Shaping a nanobody against the aphid protein ACYPI010104

An arginine projects from a strand of the aphid protein ACYPI010104, placing a positive charge in the site our nanobody covers. Nearby lie a lysine, a proline-bearing loop and a short helix. Every structure and binding outcome here is a prediction from modelling, not a measurement.

The target sequence is: MSSSALEKIPDVDIDDKGRYKYILIKVTDQNDSSNLSKYVVRGGQRFDFHADVYDNFKKCVKPDELNVTTRILGGGWLEHGEKSILVEGASVQYGPADHSITANILKKAFPDFEISCNNTS

The starting binder is: DVQLVESGGGLVQPGGSLRLSCAYSGSYSNIYYVDWYRQAPGKERELVAGILVLSSRYADSTNYADSVKGRFTISRDSAKNTVYLQMNSLKPEDTAVYYCNAVTNVRGKLYEYWGQGTQVTVSS

Computed backbone of the complex, before any changes:
């Protein structure tokens, strides 16, 4: 079973090397009764606040036009090294994501990277 | 395994208030978040409000659908293992079956649980 609306939303959209804010988002297809969903990761160096990451995601993806609902599941920090990524910490506004979920998504997107997480919440 | 029991639904006049409860039991220590959904006749189920179940170091993180912001408040009482949805200034368009949804995270794997639903009817 698949969703053409969800296929238009990349699982991961993060910057290259650096340390920056990230958020974990659940996206749910509302085009039919199956209500298929997935979790996506967004982050980048230019964002002053975690809310800016979410606002940019909505601007780029336009979930309303796809009939997709979105749910923020917390945030934190992403440290993107040469062949490693660490996710940790929290958003003041959104609280900590469960970084183990994010790490699993990143392992699929970056199979040759060392992916780790630090869940203190 | 997590069990969810909703309560607090009923018939109320426009402008009135109700408080829904979602009592959770079982293996609830792994709950990541709890959401309230609603489904009106002939419509798709929609997210109303959600709450991340965070450690004592953080305030709980909440979110709301635009249609209920300022009128509905989601909260939890960990001592009672209950998530609440306080619904104020109710309108006829809030009429729906309200469902509690909990998602657990067990070693990076997500599991979803639903309650049976509770009817809310707003009519004069």

Numbering runs sequentially along each chain, with no antibody scheme. All mutations are in the binder, and each variant is made from and compared with the incumbent, the best design so far.

Binder Y32, in CDR1, hydrogen-bonds to the backbone of target L73 and D98 and lies against both and I101. Can we order Y32F without worrying about losing binding? No, predicted binding drops sharply, and no reliable pose emerges. Phenylalanine keeps the ring but lacks the hydroxyl, so the starting design probably depends on that polar anchor.

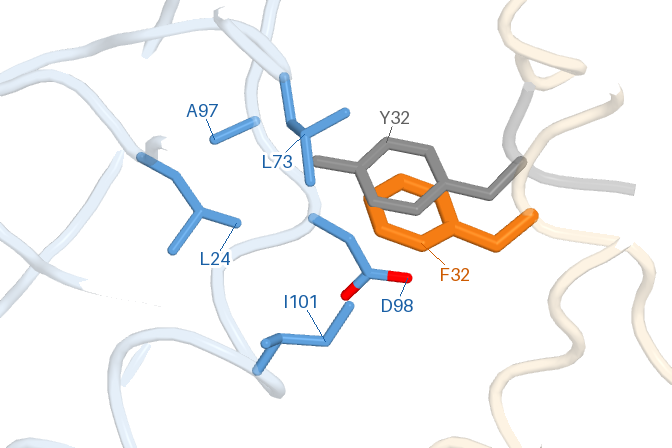
Y32F near target L73, D98 and I101, with the old side chain gray, the new one orange and target residues blue. In every panel, a dashed line is a polar contact in that particular model; only those that persist from model to model count as bonds in the text.

Suppose S55Y and V103D were present, where CDR2's S55 has no lasting contact and CDR3's V103 grazes target Y39. Would this be a poorer binder? Yes, a much poorer one is predicted, with no dependable pose. A charge beside that aromatic ring may be costly, but the mutations cannot be separated.

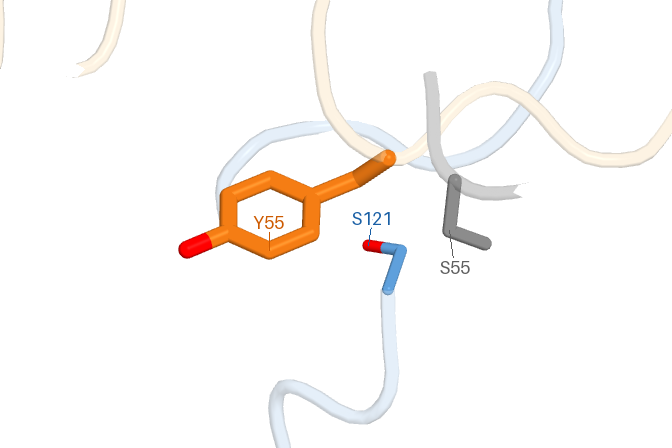
S55Y near target S121, overlaid on the earlier pose.

Is S55Y likely to hurt when paired with Y58D, which replaces a CDR2 ring resting on target A90 and P96? Yes, the pair likely hurts badly, and the model finds no convincing placement. Aspartate would be a poor substitute for a ring against these nonpolar residues, though S55Y may contribute.

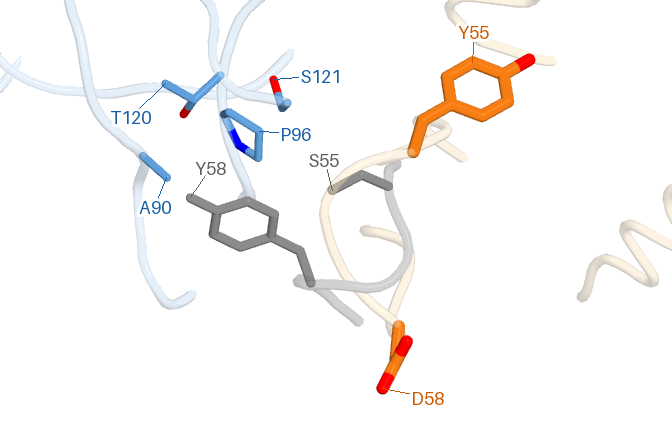
Y58D and S55Y near target A90 and P96, overlaid on the earlier pose.

Can we safely order Y32F and Y58D with G108I, changing both tyrosines and a CDR3 glycine whose backbone hydrogen-bonds to target N104? No, binding likely falls steeply, and the pose is uncertain. Y32F alone was already damaging, so we learn little about G108I.

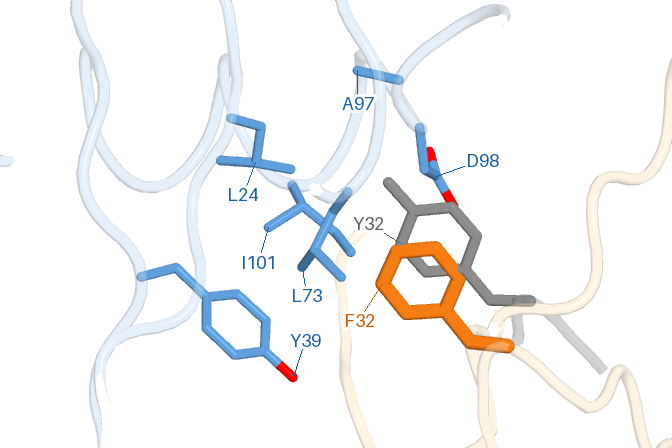
Y32F near target L73, D98 and I101.

Binder Y33, in CDR1, hydrogen-bonds to target K26 and Y39 and touches L73. N105, in CDR3, hydrogen-bonds to target D98 and S100 and touches I101, while G108 bonds to N104. Suppose Y33D, N105S and G108I were present: would binding be poorer? No, it is predicted to be far better, and this variant becomes the incumbent.

The pose shifts. D33 forms salt bridges with target K26 and R71 and keeps the Y39 bond, while binder D35, already paired with R71, now reaches K26 too. S105 retains the D98 bond, and I108 keeps its backbone bond while settling against A103 and N104. Matched charges and added helix packing plausibly help, but no mutation can be credited individually.

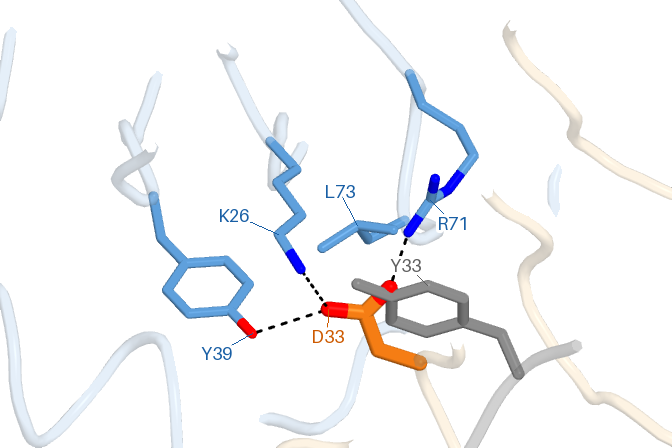
Y33D among target K26, Y39, R71 and L73.

Would D35N with I108P harm the interaction, given CDR1's D35 pairing with target K26 and R71, and I108 lying on A103 and N104? Yes, severe harm is predicted, with no trustworthy pose. Asparagine removes the charge, while proline restricts the backbone and lacks an amide hydrogen; either could be responsible.

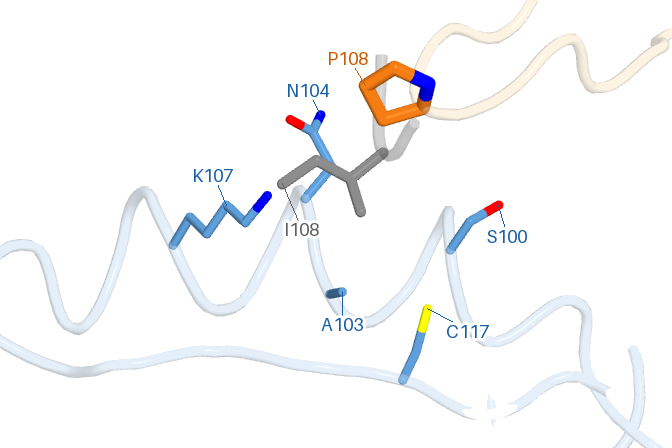
I108P near target A103, N104 and K107.

Can we order G50N and I108R without losing binding, where CDR2's G50 just brushes target R71 and I108 sits against the helix? No, expected binding plunges, and no pose is credible. Asparagine may crowd R71, or arginine may suit the helix less well than isoleucine.

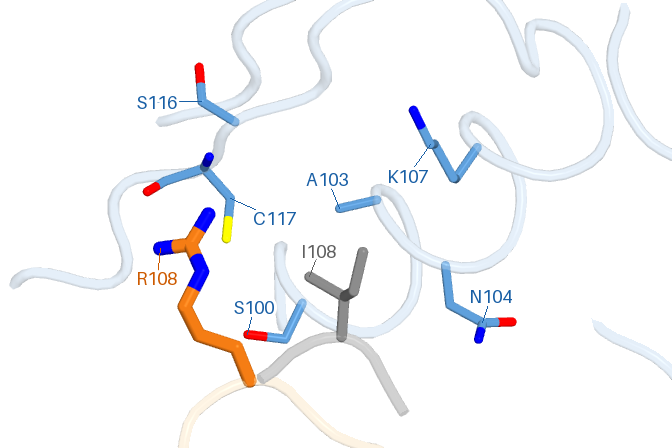
I108R near target A103, N104 and K107, overlaid on the earlier pose.

Suppose L54Q replaced a CDR2 leucine that only skims target Y94, G95 and P96. Would the binder be poorer? No, the prediction is a better one, and it becomes the incumbent. Q54 hydrogen-bonds to the backbone of Y94. The loop's backbone apparently offers an amide a partner that leucine could not use.

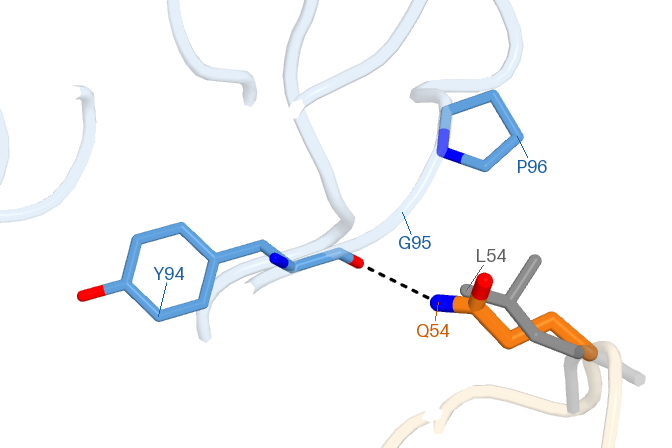
L54Q beside target Y94, G95 and P96.

Is Y32P likely to hurt, when Y32 still bonds to the target backbone at L73 and D98 and also touches A97 and I101? No, the predicted interaction stays about the same, and the incumbent stands. P32 touches only I101, and D33 loses its packing against K26. Perhaps the contacts gained since the start have made the tyrosine dispensable.

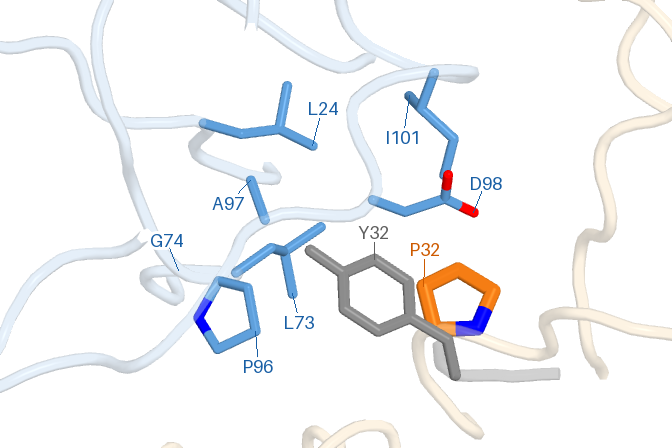
Y32P near target L73, D98 and I101.

Binder Y58 now covers target Y94, G95 and P96. Can we order Y58G without concern? No, binding likely drops a long way, and the model cannot settle on a pose. Glycine removes the whole side chain, suggesting that its broad contact with the loop helps hold the binder in place.

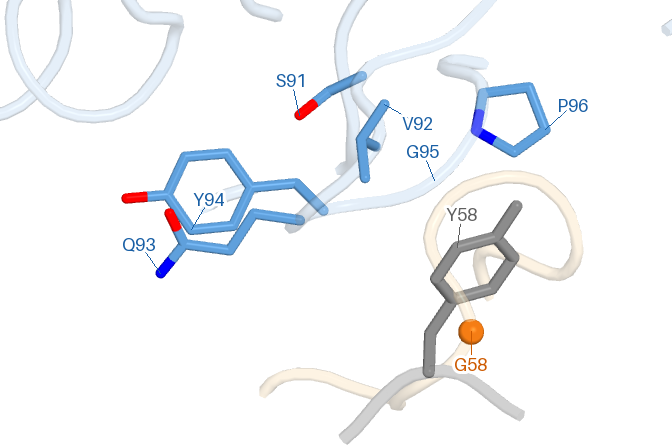
Y58G beside target Y94, G95 and P96, overlaid on the earlier pose.

Suppose L110Y were present, enlarging a CDR3 residue nestled against target Y39, I101 and N104. Would binding suffer? No, it is predicted to be about as good as before, so we keep L110. Tyrosine meets the same residues. Binder R107 gains a backbone hydrogen bond to target S100 while V103 loses touch with Y39, possibly an even trade.

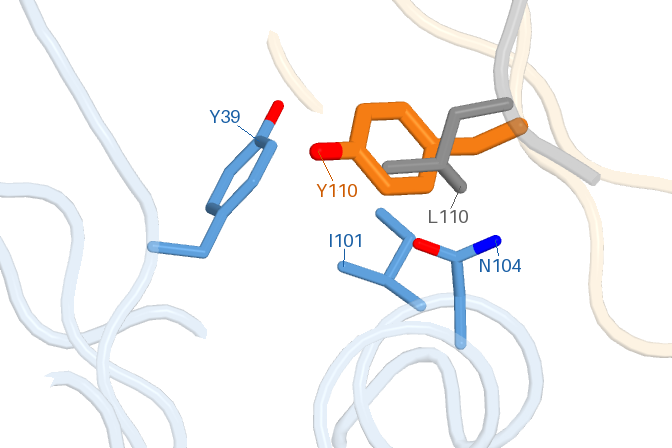
L110Y among target Y39, I101 and N104.

Would D35T with G50S hurt, altering the partner of target K26 and R71 and the glycine at R71's edge? Yes, the expected loss is large, with no secure pose. Lost charge and added bulk are both plausible causes.

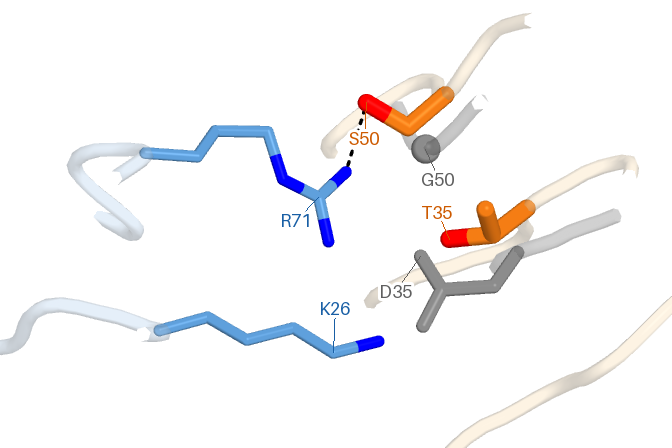
D35T and G50S near target K26 and R71.

Can we safely order G50Q alone, at that point of faint contact with target R71? No, predicted binding falls sharply, without a reliable pose. This isolates position 50, and the other variants there agree: there may be little room for a side chain, or the backbone may need glycine's flexibility.

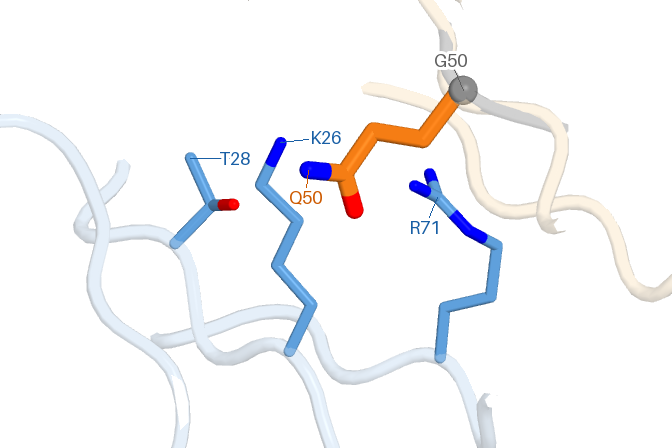
G50Q near target K26, T28 and R71, overlaid on the earlier pose.

Suppose we combined I51S and Y58N in CDR2, where I51 scarcely reaches target R71 and Y58 covers Y94 through P96. Would the binder be poorer? Yes, far poorer in the model. The pose moves, and neither new residue holds a contact. Binder Q54 and S61 lose their hydrogen bonds to the backbone of target Y94 and I72, and L110 leaves Y39. Losing the ring fits the earlier results, though I51S may add to the damage.

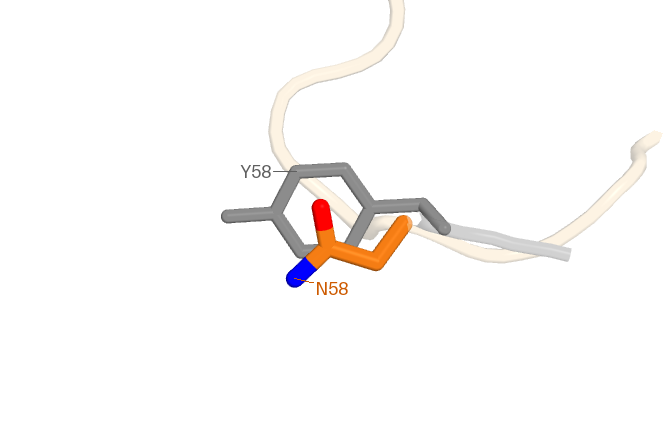
Y58N, with the old binder laid onto the new pose and no target residue close enough to draw.

Is Y32F with S55Y likely to hurt this incumbent, in which Y32 bonds to target L73 and D98 and S55 has no regular partner? No, the pair is predicted to help, and both are carried forward. F32 makes no persistent contact, but Y55 and binder I31 now rest on target P96, and Q54 gains a bond to its backbone. Closer engagement of that loop may outweigh the lost anchor. Both mutations appeared in much weaker variants earlier, so context evidently matters.

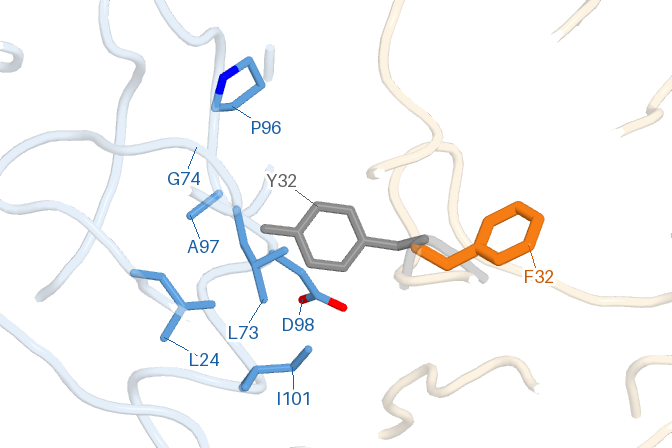
Y32F near target L73, P96, D98 and I101.

This variant is the best overall. It carries Y32F, Y33D, L54Q, S55Y, N105S and G108I, has a confidently modelled interface, and is predicted to bind far better than the start.

Its sequence is: DVQLVESGGGLVQPGGSLRLSCAYSGSYSNIFDVDWYRQAPGKERELVAGILVQYSRYADSTNYADSVKGRFTISRDSAKNTVYLQMNSLKPEDTAVYYCNAVTSVRIKLYEYWGQGTQVTVSS

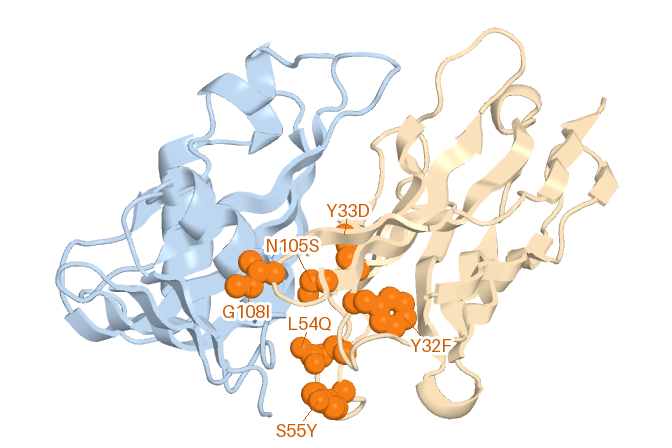
The final complex, with the target pale blue, the binder pale orange and side chains that differ from the start as orange spheres.

What does this target want? The predictions favor acidic side chains at binder positions 33 and 35, facing target K26 and R71, with glycine kept at 50. On the target's Y94 to P96 loop they favor tyrosine at 58, a hydrogen-bonding glutamine at 54 and, in the final context, tyrosine at 55. Along the target helix, the best design places a small polar residue at 105 beside D98, isoleucine at 108 against A103 and N104, and leucine at 110, where tyrosine serves about as well.

The predictions argue against enlarging position 50 or removing the ring at 58 and, from combined mutations only, against neutralizing 35 or putting proline or arginine at 108. Y32 appears replaceable only once the rest of the interface is strengthened.